# Tuning a minibinder against a cytochrome c domain

The target is a cytochrome c domain-containing protein from a Nitrospirota bacterium.

Target sequence: MKKLMFGLVLMLCFSFTASADDVKNGEAIFHKKCKACHRLTDGTKVGPGLLGVTKRRSMEWLHRWLQNPKGMIKSGDPIAVALKKKYKKTMRKLKEMQTEQNRKDIIAFLKQNDSAL

Starting binder: NEIKSIIKILKSIVFKMLRFLDDDEDEEYAEARAAFIQANGLDPDQIERIEDILLEIYSSLDDLEQALQ

Predicted structure:
Amino acid sequence: MKKLMFGLVLMLCFSFTASADDVKNGEAIFHKKCKACHRLTDGTKVGPGLLGVTKRRSMEWLHRWLQNPKGMIKSGDPIAVALKKKYKKTMRKLKEMQTEQNRKDIIAFLKQNDSAL
Amino acid sequence: NEIKSIIKILKSIVFKMLRFLDDDEDEEYAEARAAFIQANGLDPDQIERIEDILLEIYSSLDDLEQALQ
């Protein structure tokens, strides 16, 4: 009984080492792929400034948007349609955003940018 | 001399080039874009590279504009 419980606790400890969101990877993706179009402030570049974006949008919406912006516009999502109308350019569908962990990492970075709000 | 005005003009020109290359089914540029792609034999990877270059140009012009404020 003690050996079985010790083995189970060890297994649970290893299960709890699942990767956390990686803000440094999110920052690296932002600088490489997002910075050309977006400021981390509220100022417009090609697209909107991203200050406060994690307060304005649900996590579900951000995941969908990062994964397939054109698809959201075509589906008639009201926010996506308004963004296309205002900024005149469709946000690019990035290979990096097709990985769920990369989307989590960029959102974690954007949350850090929003943390003083 | 209006360096700031020239930068705004250059940004506008590059932005129009970026809009022209948008993979958007909206008809504004679709026919002209398809003709341009066919005439130059461009594949998706080449289009992505052209877009990356234009985005870097736009970003550099924006950085220059910010530095002059």

Every structure here is modeled, and every verdict on binding is a prediction drawn from those models rather than a measurement.

## 1. Y58F

Binder Y58, in helix 3, rests against target K45 and V46. Should Y58F be adopted, the target is predicted to be held more tightly than by the starting design, so this becomes the incumbent, the design on which further changes are made.

F58 keeps both contacts. The ring apparently does the useful packing, and losing the hydroxyl may make it easier to bury.

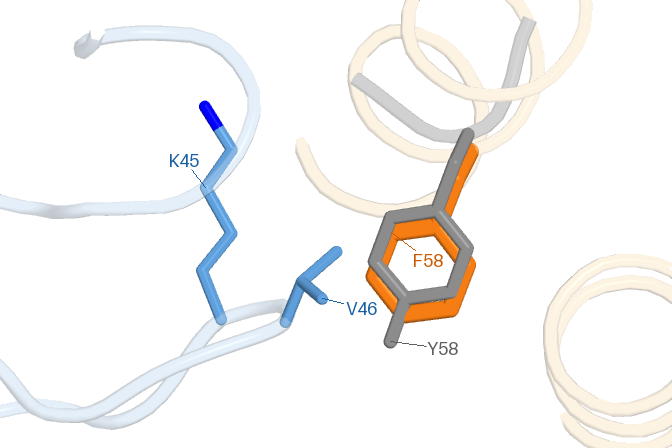
Y58F beside target K45 and V46, with the old side chain gray, the new one orange and target residues blue. Dashes in these pictures mark polar contacts in a single prediction; the discussion ignores those that don't recur across predictions.

## 2. E56R

Binder E56, in helix 3, has no lasting contact with the target. Predicted engagement by the E56R variant is essentially unchanged, and the incumbent stays.

R56 finds no steady partner either, which probably explains why the charge reversal is tolerated.

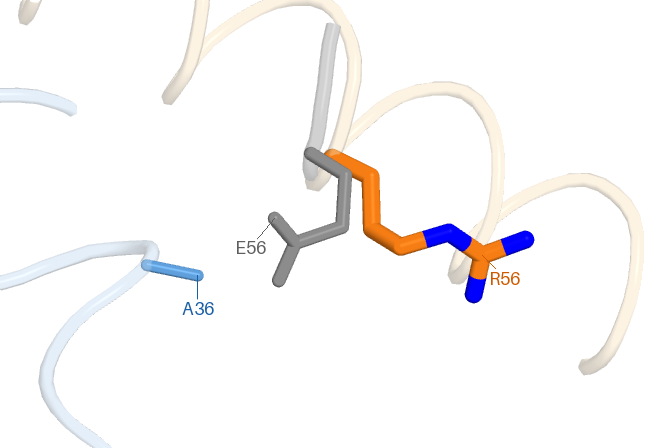
E56R shown with target A36.

## 3. D22L

Binder loop residue D22 forms salt bridges with target K84 and K89 and a hydrogen bond to the backbone of T90. With D22L in place, modeled binding is far worse than the incumbent's, and the change is dropped.

The binder can no longer be placed reliably. Leucine offers neither charge nor side-chain hydrogen bonds, so it likely removes an anchor.

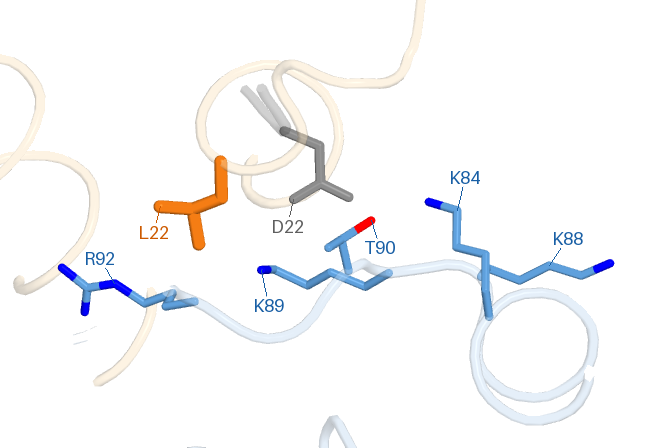
D22L among target K84, K88, K89, T90 and R92.

## 4. E48Q

Binder E48, in helix 3, makes a salt bridge with target R92. E48Q is expected to leave binding neither tighter nor looser, so E48 remains.

Q48 only grazes R92. Binder L55 also loses contact with that arginine, and binder E25 loses its bridge to target K74, while binder E51 gains one to target K89. The new pairing may offset the losses.

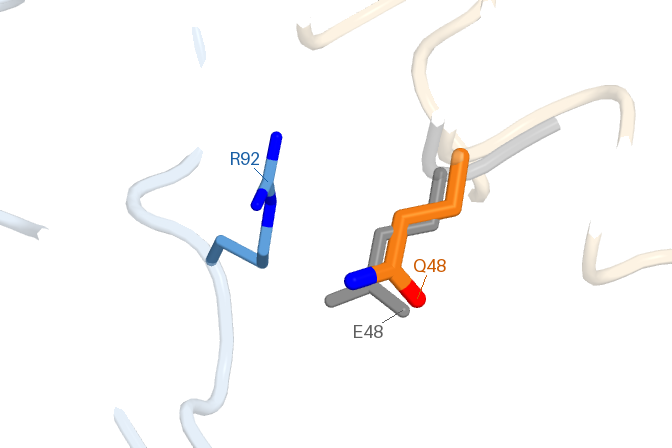
E48Q beside target R92.

## 5. F15I

Binder F15, in helix 1, lies against target V46, K88 and K89. In the model, the F15I variant seems to bind about as strongly as the incumbent, which stays.

I15 touches only V46. Elsewhere, hydrogen bonds form to target Y87 and T90, some contacts with target K45 and R92 disappear, and binder K11 nears the like-charged target R39. A smaller hydrophobic side chain may suffice if it still covers V46.

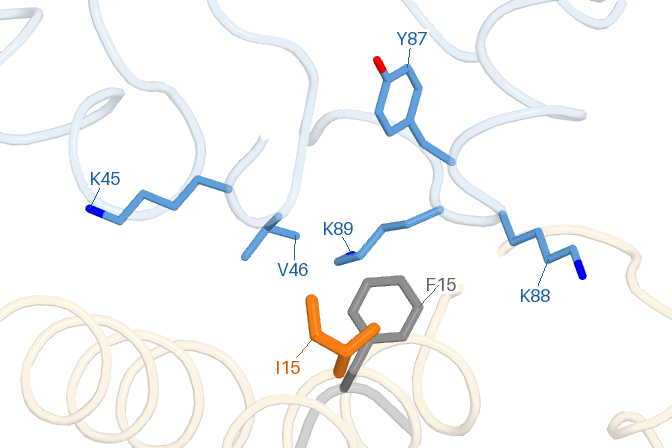
F15I with target K45, V46, Y87, K88 and K89.

## 6. L18R

Binder L18, in helix 1, leans on target K89. The predicted effect of L18R on binding is strongly unfavorable, and the change is discarded.

No dependable arrangement of the complex emerges. Leucine can pack along a lysine's hydrocarbon stem, whereas arginine probably repels its positive tip.

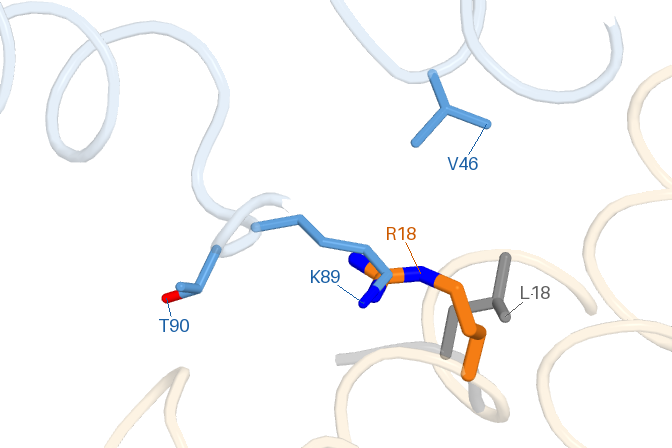
L18R laid onto the earlier design's pose, with target V46, K89 and T90.

## 7. R19V

In the incumbent, helix 1 residue R19 packs against target K88. Should R19V be adopted, the target is expected to be held more tightly. It joins Y58F in the new incumbent.

V19 touches both K88 and K89 of the target. Valine plausibly suits their stems while removing a positive charge from an already positive neighborhood.

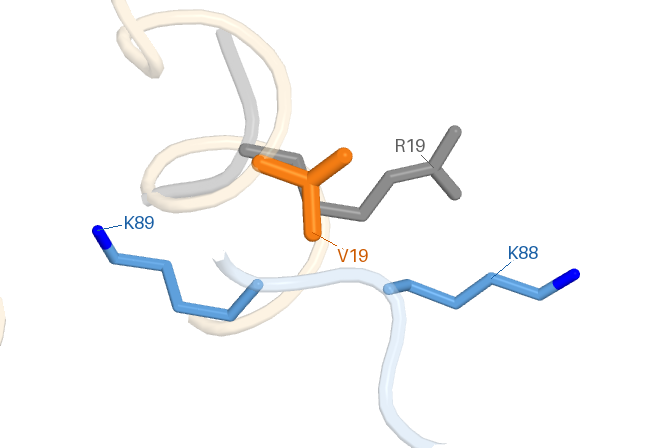
R19V beside target K88 and K89.

## 8. S59D

Binder S59, in helix 3, touches target A36 and hydrogen-bonds to K45. Computed engagement by the S59D variant stays about level with the incumbent's, so the design is not adopted.

D59 keeps the A36 contact and forms salt bridges with target K35 and K45, while binder D62 also gains one to K45. The cost of stripping water from these charges may cancel the benefit.

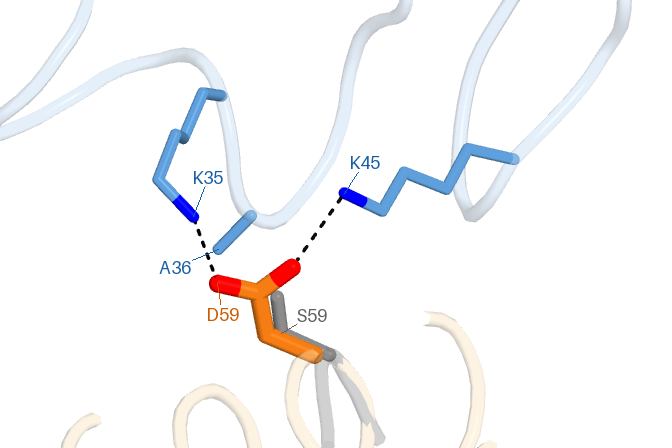
S59D with target K35, A36 and K45.

## 9. L18K/D22Q/D62E

Binder L18 touches target K89, and binder D22 holds K84, K89 and T90. In helix 3, D62 pairs with target R39 and rests on K45. With L18K/D22Q/D62E in place, the target is predicted to be engaged far worse than by the incumbent, which stands.

The model gives no trustworthy placement. Adding a positive charge and removing a negative one beside target K89 is a likely cause, though the three changes cannot be separated.

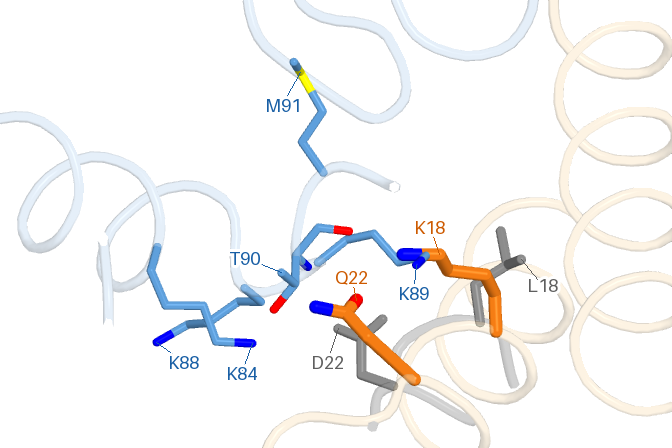
D22Q and L18K laid onto the earlier design's pose, with target K84, K88, K89, T90 and M91.

## 10. D23E

Binder loop residue D23 holds target K70 through a salt bridge and a backbone hydrogen bond. D23E is predicted to make a looser binder than the incumbent and is set aside.

E23 keeps the bridge but loses the hydrogen bond. Neighboring D22 gains a hydrogen bond to target T90 but stops packing against K89. The longer side chain may disturb the loop's fit despite its unchanged charge.

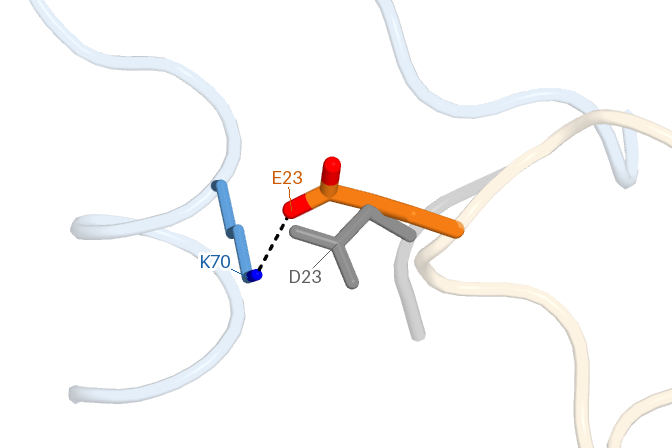
D23E beside target K70.

## 11. V19N/D22P/L55S

Binder V19 touches target K88 and K89, binder D22 grips K84, K89 and T90, and L55 in helix 3 covers target C37 and R92. The V19N/D22P/L55S variant seems, by prediction, to bind far less strongly than the incumbent and is rejected.

N19 hydrogen-bonds to the target's K88 backbone, but P22 and S55 only brush the surface. Binder E25 replaces D24 as a partner for target K84. Lost salt bridges and lost hydrophobic packing could both contribute.

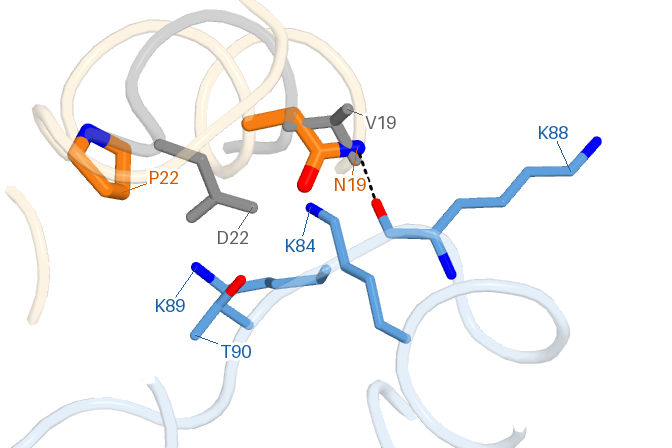
D22P and V19N with target K84, K88, K89 and T90.

## 12. E51Q

Binder E51, in helix 3, forms salt bridges with target K89 and R92. The computed call on E51Q is strongly unfavorable, so E51 stays.

Q51 manages only a hydrogen bond to R92, and binder D23, D24 and E48 lose their bridges to target K70, K84 and R92, respectively. The charge at 51 may help position the whole binder.

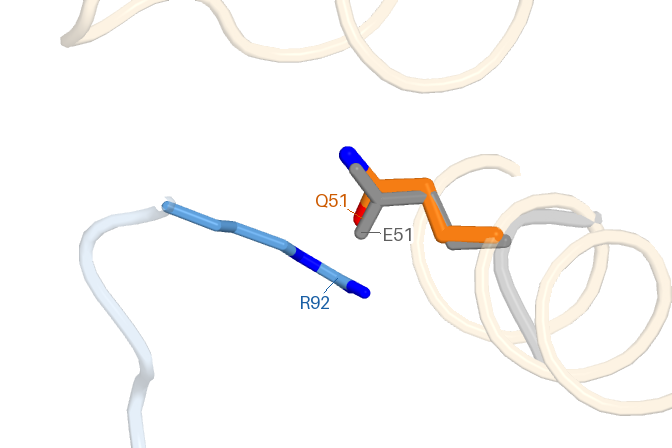
E51Q beside target R92, with the old binder laid onto the new pose.

## 13. L18R

Binder L18 still rests on target K89, now with valine next door at 19. Should L18R be adopted here, the predicted hold on the target will be far weaker. The incumbent stays.

Again the binder finds no convincing position. Removing the neighboring arginine apparently does not make a positive charge at 18 acceptable.

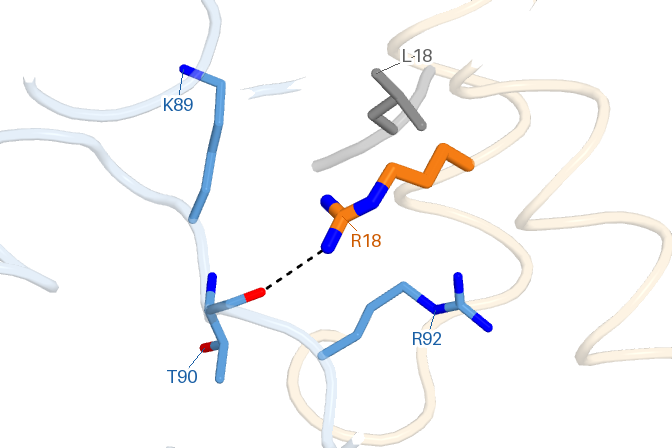
L18R with target K89, T90 and R92.

## 14. F15V/S59A/D62Y

Binder F15 contacts target V46, K88 and K89, binder S59 contacts A36 and K45, and binder D62 contacts R39 and K45. Predicted engagement by the F15V/S59A/D62Y variant falls far below the incumbent's, and none of the changes is kept.

The complex is too uncertain to read. Shrinking a hydrophobic side chain while removing a hydrogen bond and a salt bridge may be too much at once.

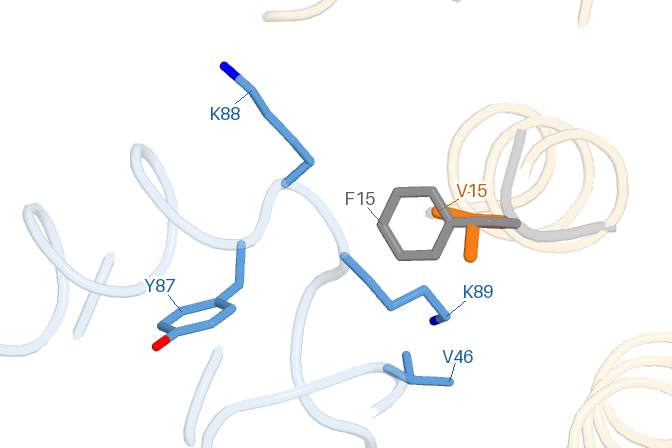
F15V laid onto the earlier design's pose, with target V46, Y87, K88 and K89.

## 15. E27S

Binder loop residue E27 makes a salt bridge with target K84. With E27S in place, the target is predicted to be engaged better than by the incumbent, and the change is carried forward.

S27 has no steady target partner. Binder D22 gains a hydrogen bond to target T90, while binder F15 and L55 lose contact with target K89 and R92, respectively. These contacts do not clearly explain the gain, although the acidic loop may benefit from less internal repulsion.

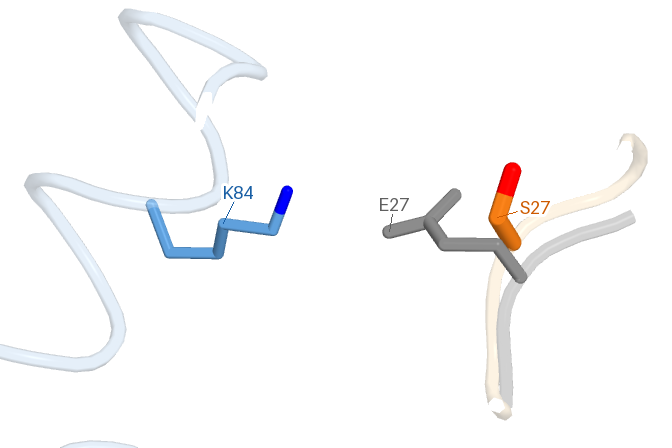
E27S shown with target K84.

## 16. K11Y

Binder K11, in helix 1, sits near the like-charged target R39. K11Y is expected to make a much looser binder than the incumbent, so K11 remains.

Y11 makes no lasting target contact, and binder L55 regains its packing against target R92. An apparent repulsion disappears, so the contacts leave this loss unexplained.

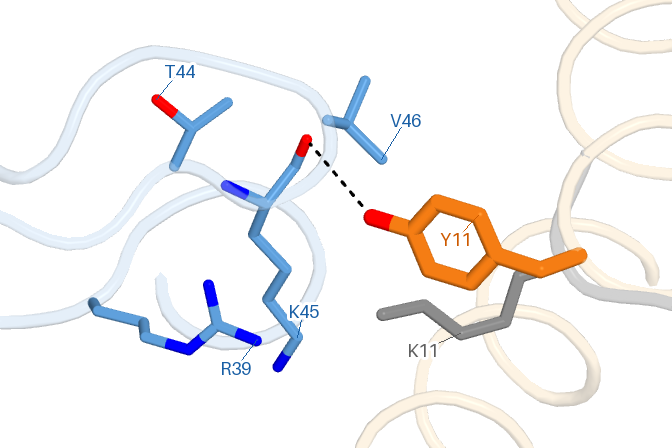
K11Y with target R39, T44, K45 and V46.

## 17. S59D/D63S/A67R

In helix 3, binder S59 hydrogen-bonds to target K45, while D63 and A67 have no steady target partners. The modeled S59D/D63S/A67R variant seems to bind more strongly than the incumbent and replaces it.

D59 bridges to target K35 and K45 and touches A36, and binder L55 meets target R92 again. S63 and R67 make no lasting contact. Since S59D alone is neutral in an earlier background, the credit belongs to the combination.

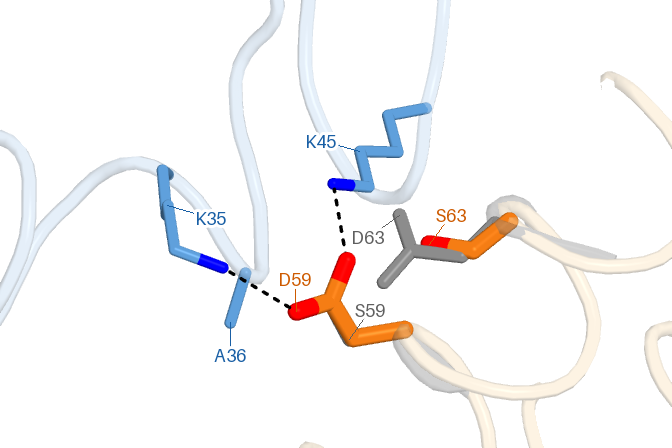
S59D and D63S with target K35, A36 and K45.

## What this target wants

The best design carries R19V/E27S/Y58F/S59D/D63S/A67R. It has a confidently modeled interface and is predicted to bind far better than the start.

Final binder: NEIKSIIKILKSIVFKMLVFLDDDEDSEYAEARAAFIQANGLDPDQIERIEDILLEIFDSLDSLEQRLQ

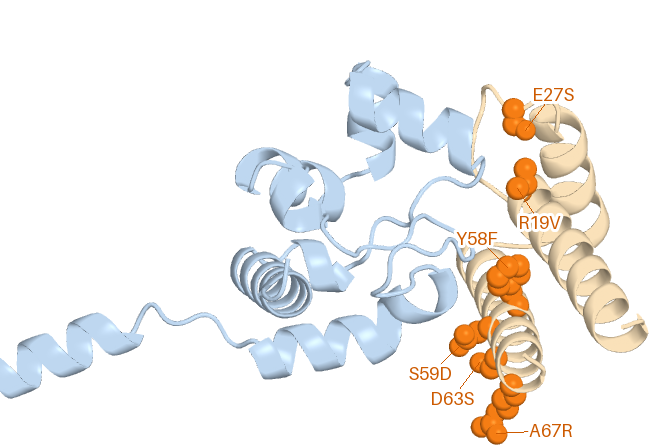
The final complex, with the target pale blue, the binder pale orange and side chains that differ from the start as orange spheres.

Against this lysine- and arginine-rich surface, the predictions favor precisely placed acids. Binder D22 and E51 stand out, together holding target K84, K89 and R92, and binder position 23 prefers aspartate to glutamate. Binder D24, E25, D52, D59 and D62 add further salt bridges, though not every bridge pays: the acids at 27 and 48 appear dispensable.

The predictions also favor hydrophobic side chains at binder positions 15, 18, 19, 55 and 58, lying against target V46, C37 and the stems of the basic residues. Valine is preferred to arginine at 19 and phenylalanine to tyrosine at 58, while 15 accepts phenylalanine or isoleucine.

They argue against a positive charge at binder position 18, losing the acid at 22 or 51, tyrosine at 11, and giving up several established contacts at once.